# Fitting a nanobody to a single-stranded DNA-binding protein

The surface this nanobody covers is a stretch of β-strands and neighboring loops on a single-stranded DNA-binding protein from Micrococcales. Exposed phenylalanine and tryptophan rings lie among charged side chains, many of them arginines.

Target sequence: MTNGVTITVVGWAATDPREVVGEGVPFTSFRVASTPRRYDARAGAWQDGRTEWFTVKAFRDTAVNVAGSVRKGDPVVVHGRLRTEEWDTESGPRTGLVVDAGAVGHDLSRGTAVFTRRTHATAEAPADTGAVTS

Starting nanobody: EVQLQASGGGLVQAGGSLRLSCAASGSISSGKAWAWYRQSPGKERELVAKSDEEYTGYADSVKGRFTISNDAAKNTVDLQMNSLKPEDTAVYYCNAYVDVYTEDGIDIAEVWGQGTQVTVSS

Predicted complex (target, then binder):
């Protein structure tokens, strides 16, 4: 493993994932927002901290599964490698955070999800009745 | 800006072999995904082979005859073509994915190389 940063982001999908199209290597991307909460003792209340924005990228089977599962507004947990990018725009310099996702899931502290097991193309799931196992 | 350069095309007799190579001049997206496509006159461009660090896939018409391989350290992808047939005559193109930077953030796009002509004589 080379140098780098691995992170876990808890937040929500701010966009729908890109549709996976064509016959090349599947890929998708979507934006995730995360707004931490902090207690402000002077106000006696929890307050929102700064919202952080991430571009989440996924490839291969993960991309296909994400594009078919995650929608804008969904609460998500994303785990992967972090990259920081900087670039210039007409509005000035921008900094962006990119997560090359190894895993993406719904945040079940915020709701429920229906899981459908996926297998490799050569194997059929003999117990595929729609029930969630694992 | 990333540019792709494909090479290795040429004339070959049916049954022969040829190796195409594609090199990127800069950084490609962390997915390290590559593909080879081909286009014959009067037909749409079709996928021939695709690969990344974990997966390879082939069009049915080339399975068992063509082998894609990539070398992330050299930033290249090759296509070994064996048992060539006249039907394989086409311009072959490679592509890779790159990051795109906009006012709204970061996205991914495909970058295409110039084609290389493969001609298989009967």
């Amino acid at each position: 493993m080379t140098n780098g940063v691995t992170i876990t982001v808890v937040g929500w999908a701010a966009t729908d994932p890109r549709e996976v199209v064509g016959e090349g290597v599947p890929f998708t991307s979507f934006r995730v927002a995360s707004t931490p909460r902090r207690y402000d003792a002077r106000a006696g209340a929890w307050q929102d901290g700064r919202t952080e924005w991430f571009t989440v990228k996924a490839f291969r089977d993960t991309a296909v599964n994400v594009a078919g599962s995650v929608r804008k507004g969904d609460p998500v947990v994303v785990h992967g490698r972090l990259r920081t990018e900087e670039w210039d725009t007409e509005s000035g310099p921008r900094t962006g955070l990119v997560v090359d996702a190894g895993a993406v899931g719904h945040d079940l502290s915020r709701g429920t999800a229906v899981f459908t097991r996926r297998t490799h193309a050569t194997a059929e799931a003999p117990a595929d009745t729609g029930a969630v196992t694992s | 800006e990333v540019q792709l350069q494909a090479s290795g095309g040429g004339l070959v007799q049916a049954g022969g072999s040829l190796r195409l190579s594609c090199a990127a001049s800069g950084s490609i997206s962390s997915g390290k995904a590559w593909a080879w496509y081909r286009q014959s006159p009067g037909k749409e461009r079709e996928l021939v082979a695709k690969s990344d660090e974990e997966y390879t896939g082939y069009a049915d018409s080339v399975k068992g005859r063509f082998t894609i391989s990539n070398d992330a350290a050299k930033n290249t992808v090759d296509l070994q073509m064996n048992s060539l047939k006249p039907e394989d005559t086409a311009v072959y193109y490679c592509n890779a994915y790159v990051d795109v930077y906009t006012e709204d953030g970061i996205d991914i796009a495909e970058v295409w190389g110039q084609g290389t002509q493969v001609t298989v004589s009967s």

Residues are numbered sequentially along each chain, without an antibody numbering scheme. All structures here are computed, and every verdict on binding is a prediction from the modeled interface, not a measurement. Each mutant is built on the best design so far and compared with it.

## Mutant 1: Ile106→Tyr/Ile108→Leu

Both isoleucines sit in CDR3, the nanobody's third binding loop. Ile106 rests against the target's Glu85, Trp87, Gly96 and Val98, and Ile108 against its Phe27, Lys57 and Phe59.

The mutant is a far poorer predicted binder, with no reliable placement on the target. Either replacement could be responsible.

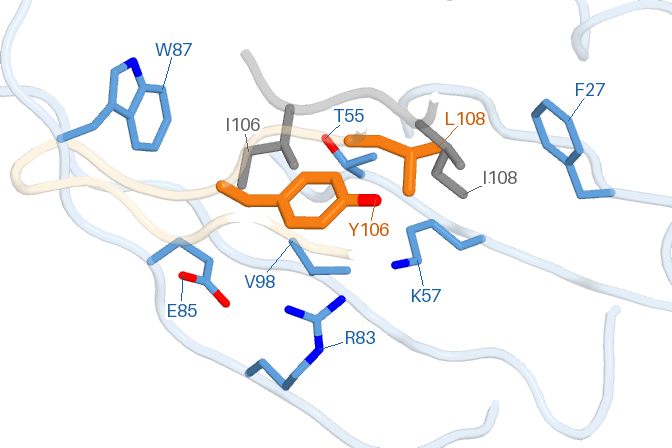
Ile106→Tyr/Ile108→Leu laid onto the earlier pose, with old side chains gray, new ones orange and target residues, including Phe27 and Trp87, blue. The close-ups each come from a single predicted structure, whose polar contacts are dashed; the text follows the consensus of the predictions, so the two can differ.

## Mutant 2: Lys32→Asn/Thr102→Ser

Lys32, in CDR1, has no steady partner on the target. Thr102, in CDR3, hydrogen-bonds through its backbone to target Trp87.

This pair makes a better predicted binder and is carried forward. Ser102 keeps the backbone bond, and Asn32 also lacks a steady partner. The nanobody actually loses salt bridges to target Arg18 and Arg83 and some packing on Val25, so the contacts do not explain the gain.

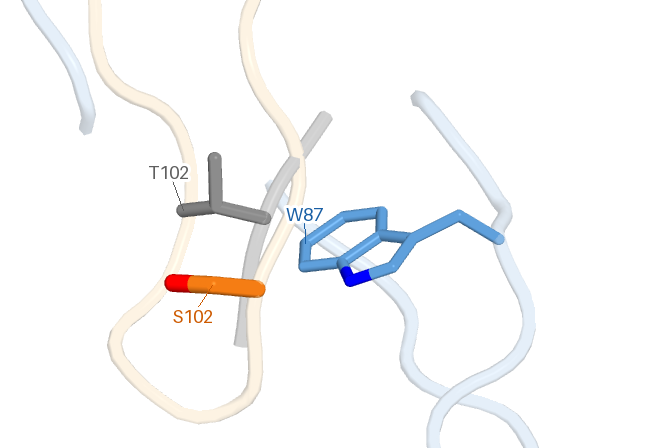
Thr102→Ser beside target Trp87.

## Mutant 3: Ala33→Pro/Ile108→Leu

Ala33, in CDR1, touches target Val25. Ile108 now lies against the target's Phe27 and Lys57, with its backbone hydrogen-bonded to Arg18.

The result is a much poorer predicted binder. No trustworthy complex emerges, and the effects of the two replacements cannot be separated.

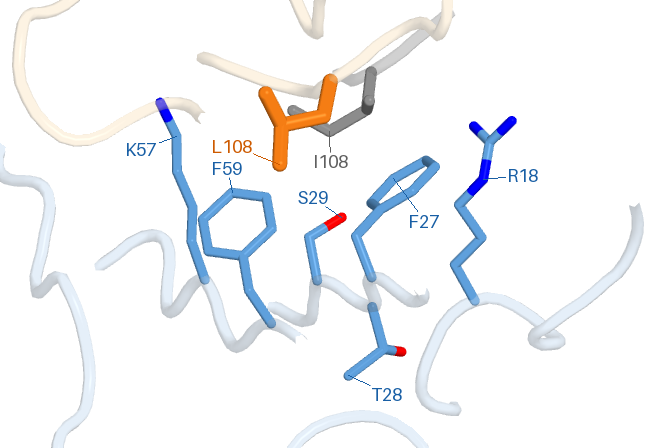
Ile108→Leu near target Arg18, Phe27, Lys57 and Phe59.

## Mutant 4: Ser29→Val/Glu54→Tyr

The nanobody's Ser29, in CDR1, hydrogen-bonds to target Lys57. Glu54, in CDR2, leans on target Arg60 and forms a salt bridge with it.

Together the replacements give a far poorer predicted binder whose position is uncertain. Removing a hydroxyl and a negative charge, both facing basic residues, is a plausible cause.

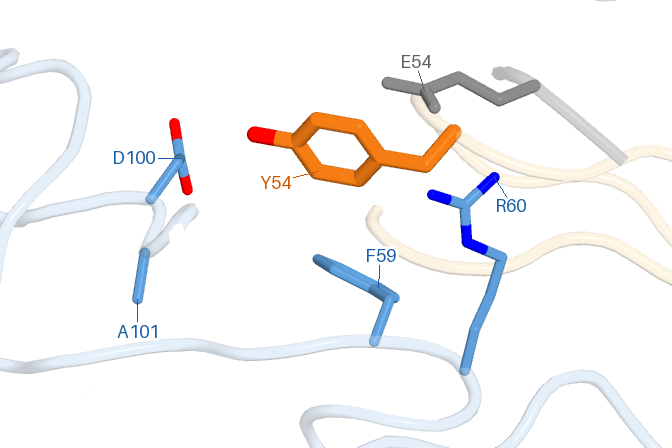
Glu54→Tyr near target Phe59 and Arg60.

## Mutant 5: Tyr101→Ile

Tyr101, in CDR3, hydrogen-bonds to the target's Glu85 and packs against its Trp87.

With isoleucine here, the nanobody is a much poorer predicted binder and finds no convincing pose. Isoleucine has neither a hydroxyl for the glutamate nor a flat ring for the tryptophan, suggesting that at least one of these matters.

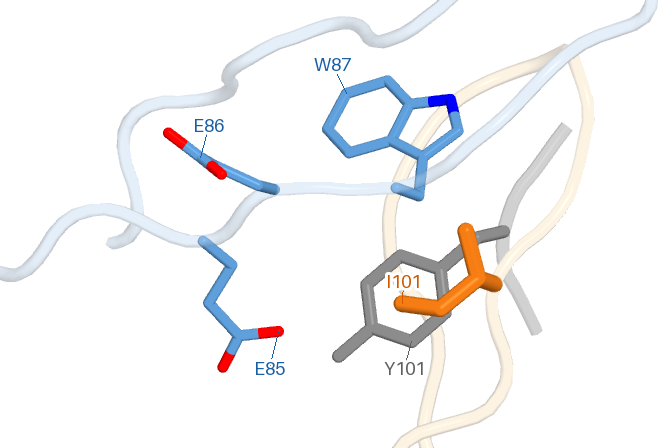
Tyr101→Ile beside target Glu85, Glu86 and Trp87.

## Mutant 6: Asp99→Leu/Ser102→Trp

Asp99, in CDR3, forms a salt bridge with target Lys57, although it also sits near the like charge of target Glu85. Ser102 makes the backbone bond to target Trp87.

This mutant is a far poorer predicted binder, without a dependable pose. Losing the salt bridge may outweigh any relief from repulsion, though the bulky new tryptophan could also be at fault.

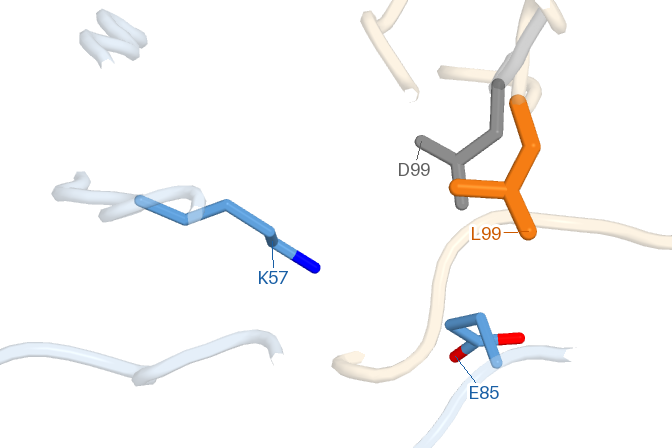
Asp99→Leu with target Lys57 and Glu85.

## Mutant 7: Gly105→Met

Gly105, in CDR3, only grazes the target's Arg31, Trp87 and Arg94.

Methionine yields a much poorer predicted binder that cannot be placed with confidence. Glycine allows backbone angles that other residues resist, so the loop may need it to turn, or there may be no room for a side chain.

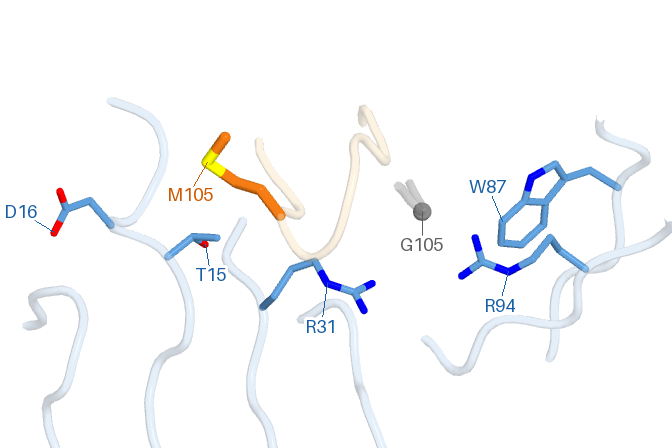
Gly105→Met laid onto the earlier pose, near target Arg31, Trp87 and Arg94.

## Mutant 8: Glu54→Asp/Tyr97→Val/Ile108→Leu

Glu54 pairs with target Arg60. Tyr97, in CDR3, touches target Phe27, while Ile108 contacts the target's Arg18, Phe27 and Lys57.

The triple mutant is a better predicted binder and becomes the best design so far. The pose shifts: Asp54 pairs with target Arg81, Val97 meets target Phe27 and Phe59, and Leu108 lies on target Phe27, Ser29 and Lys57. Elsewhere, Ala33 reaches target Phe59 and Asp107 bonds to target Arg18 and Ser29, while Lys50 loses a hydrogen bond. The nanobody may sit more snugly over the phenylalanines, but this mutant alone cannot assign the credit.

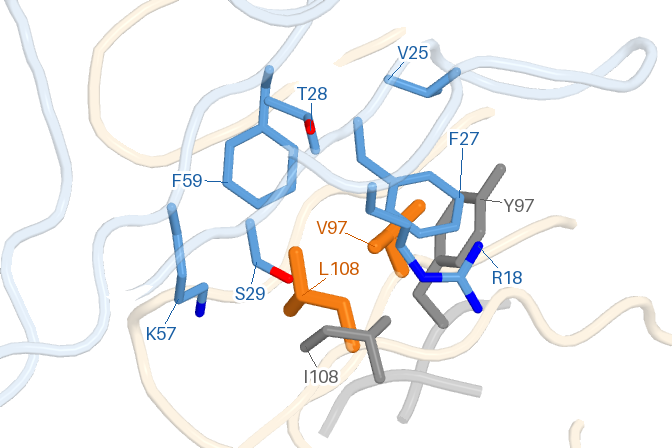
Tyr97→Val/Ile108→Leu near target Val25, Phe27, Lys57 and Phe59.

## Mutant 9: Ser102→Asp/Ile106→Val/Leu108→Ile

Ser102 bonds to target Trp87, Ile106 rests on target Glu85 and Trp87, and Leu108 covers target Phe27, Ser29 and Lys57.

A poorer predicted binder results. All three positions keep those contacts, and Val106 and Ile108 even add some, but Asp107 loses its salt bridge to target Arg18. That loss may contribute, as may the extra negative charge in an already acidic loop.

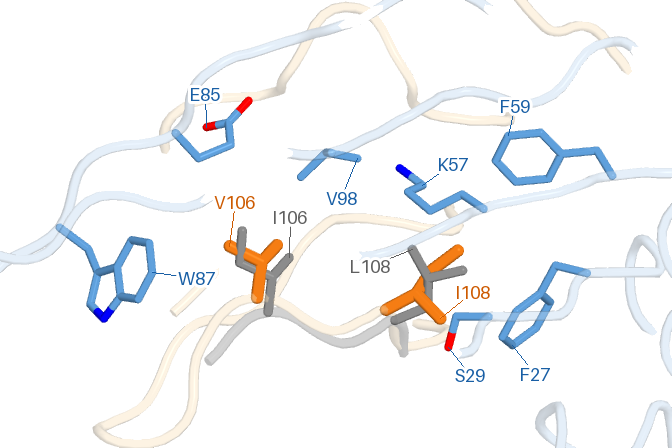
Ile106→Val/Leu108→Ile with target Phe27, Phe59, Trp87 and Val98.

## Mutant 10: Val97→Leu

Val97 nestles against the target's Phe27 and Phe59.

Leucine makes the nanobody a far poorer predicted binder, with no well-defined pose. Size alone is an unlikely explanation, since earlier designs dock with the larger tyrosine. Valine's compact, β-branched shape may be what suits this spot.

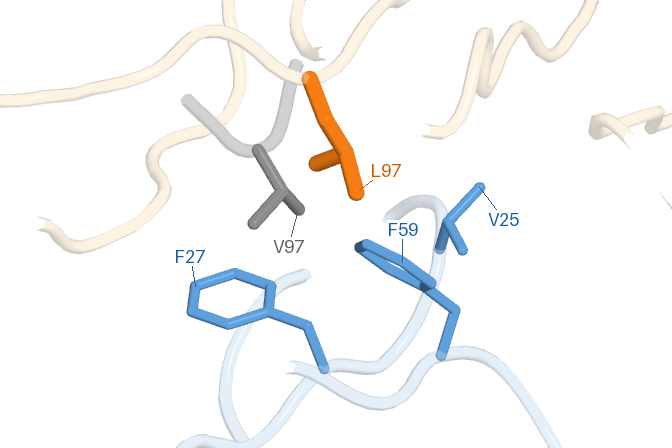
Val97→Leu beside target Val25, Phe27 and Phe59.

## Mutant 11: Ala33→Gly/Asp54→Asn/Ser102→Tyr

Ala33 touches target Phe59, Asp54 pairs with target Arg81, and Ser102 holds its backbone bond to target Trp87.

The combination is a poorer predicted binder. Tyr102 keeps the bond, but Gly33 merely brushes target Val25, and Asn54 has no lasting contact. The missing methyl group and charge probably cost more than is recovered when Asn32 and Leu108 reach target Phe59.

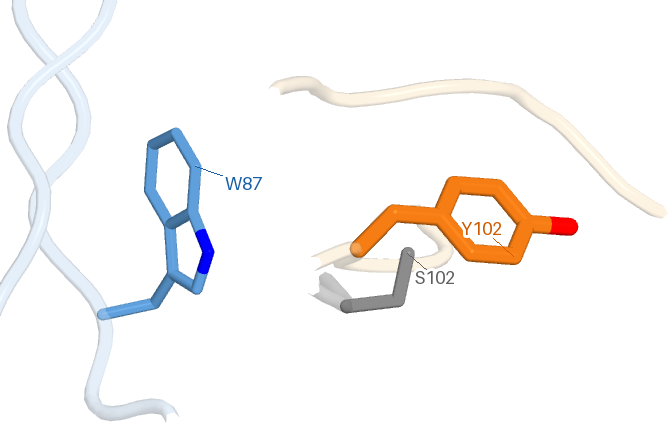
Ser102→Tyr beside target Trp87.

## Mutant 12: Glu53→Phe/Asp107→Asn

Glu53, in CDR2, forms a salt bridge with target Arg81, close to the like-charged target Asp100. Asp107, in CDR3, pairs with the target's Arg18 and hydrogen-bonds to its Ser29.

Replacing both acids gives a much poorer predicted binder. In a shifted pose, Phe53 spreads over target Phe59, Arg81 and Asp100 through Gly102, while Asn107 has no steady partner. The new packing apparently cannot make up for the lost polar contacts.

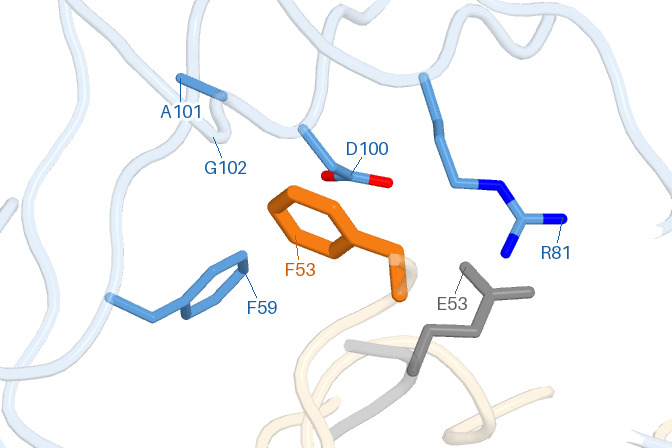
Glu53→Phe near target Phe59, Arg81 and Asp100.

## Mutant 13: Leu108→Phe

Leu108 sits against the target's Phe27, Ser29 and Lys57.

The phenylalanine version is a poorer predicted binder. It keeps those neighbors and adds target Thr55 and a backbone bond to target Arg18. However, the pose moves, parting Asp107 from target Ser29 and the nanobody's Glu110 from target Phe27. The ring seems to fit at the expense of nearby contacts.

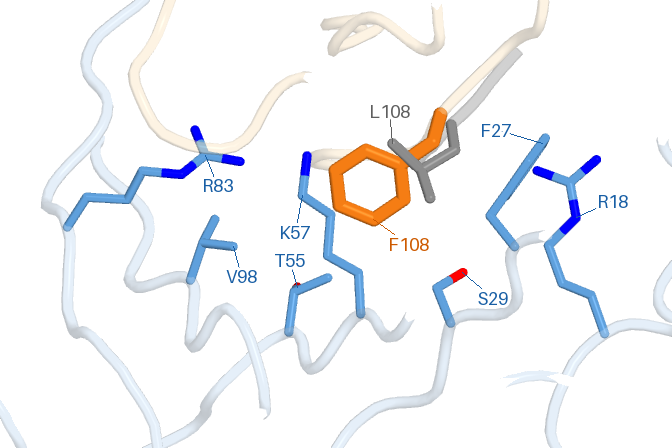
Leu108→Phe among target Phe27, Ser29, Thr55 and Lys57.

## Mutant 14: Ala33→Pro

Ala33 rests on target Phe59.

Proline gives a better predicted binder and is kept. Its ring touches both target Val25 and Phe59. Nearby in CDR1, Ser30 gains a hydrogen bond to target Arg83, and Asn32 bonds to target Lys57 and leans on Phe59. Proline's rigidity may hold the loop in a useful shape.

Mutant 3 also contains Pro33 and Leu108, but alongside Glu54 and Tyr97. The value of a replacement evidently depends on its surroundings.

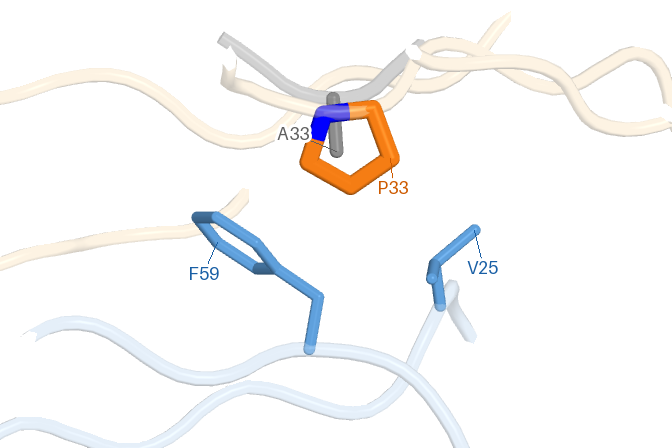
Ala33→Pro beside target Val25 and Phe59.

## Mutant 15: Pro33→Ile/Lys50→Asp/Asp54→Tyr

Pro33 contacts target Val25 and Phe59. Lys50, in CDR2, also touches that valine, and Asp54 pairs with target Arg81.

These replacements produce a poorer predicted binder. Ile33 keeps proline's partners, Asp50 pairs with target Arg60, and Tyr54 lies against target Arg81. That arginine loses its salt bridges to nanobody positions 53 and 54, however, and hydrogen bonds to the target backbone at Glu23 and Val25 disappear. These losses may outweigh the gains.

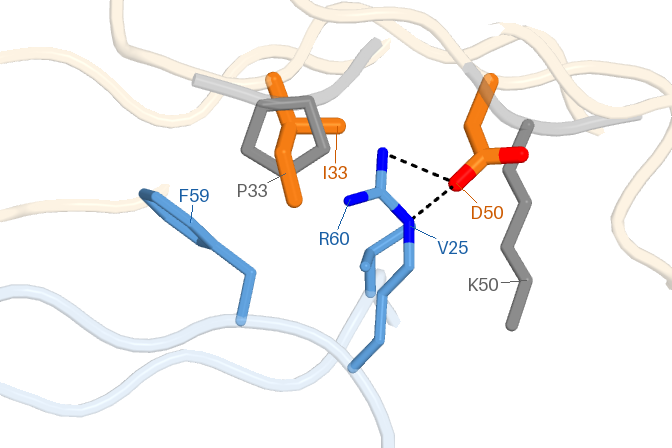
Pro33→Ile/Lys50→Asp near target Val25, Phe59 and Arg60.

## Mutant 16: Val97→Tyr

Val97 lies against target Phe27 and Phe59, and this replacement restores the starting residue.

The reversion is a far poorer predicted binder. Tyr97 touches target Val25 and Phe27 and bonds to the Val25 backbone, but misses Phe59. Ser30 and Asn32 lose their newly gained contacts, suggesting that the large ring disturbs the seating of CDR1.

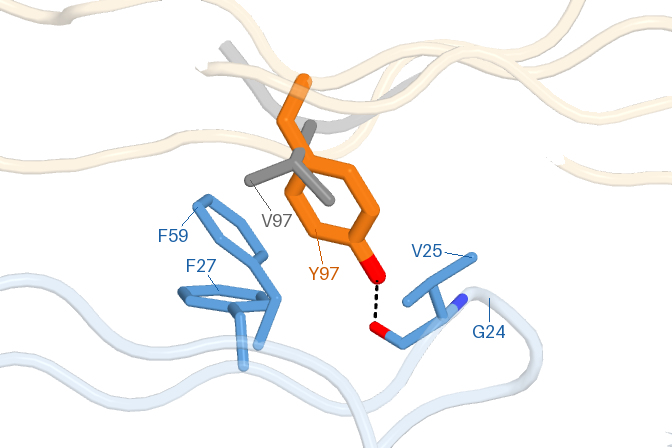
Val97→Tyr with target Gly24, Val25, Phe27 and Phe59.

## What this target wants from a binder

The best design overall is mutant 14, carrying Lys32→Asn/Ala33→Pro/Glu54→Asp/Tyr97→Val/Thr102→Ser/Ile108→Leu. It is a far better predicted binder than the starting nanobody, and its interface is modeled with confidence.

Final sequence: EVQLQASGGGLVQAGGSLRLSCAASGSISSGNPWAWYRQSPGKERELVAKSDEDYTGYADSVKGRFTISNDAAKNTVDLQMNSLKPEDTAVYYCNAVVDVYSEDGIDLAEVWGQGTQVTVSS

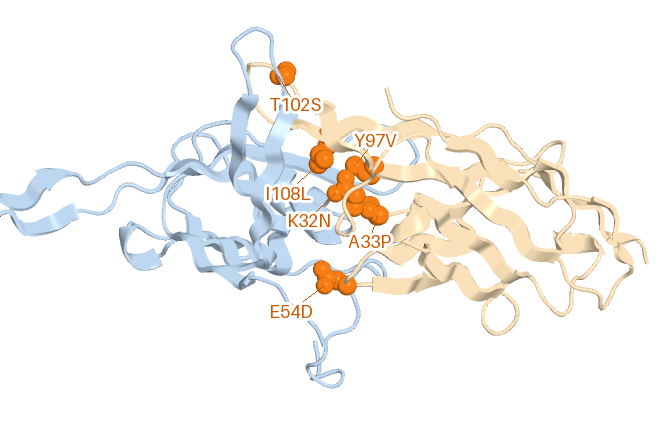
The whole final complex, with the target pale blue, the nanobody pale orange and side chains that differ from the start as orange spheres.

The predictions favor compact nonpolar side chains over the target's Val25, Phe27 and Phe59: proline at nanobody position 33, valine at 97 and leucine at 108. Each is supported by at least one single replacement. Near target Trp87, they favor keeping the aromatic, hydrogen-bonding Tyr101 and the small Gly105, with Ile106 supplying further packing. Position 102 bonds through its backbone, so its side-chain preference is less clear.

Around these patches, the favored design meets basic target residues with acids: nanobody Asp52 faces Arg60, Glu53 and Asp54 face Arg81, Asp99 faces Lys57, and Asp107 faces Arg18. Every mutant that neutralizes one of these acids is a poorer predicted binder, although none tests that change alone.

The models argue against giving up those charges, enlarging Val97, Gly105 or Leu108, and assuming that extra contacts mean a better fit. A replacement that gains neighbors of its own can still cost the interface contacts elsewhere.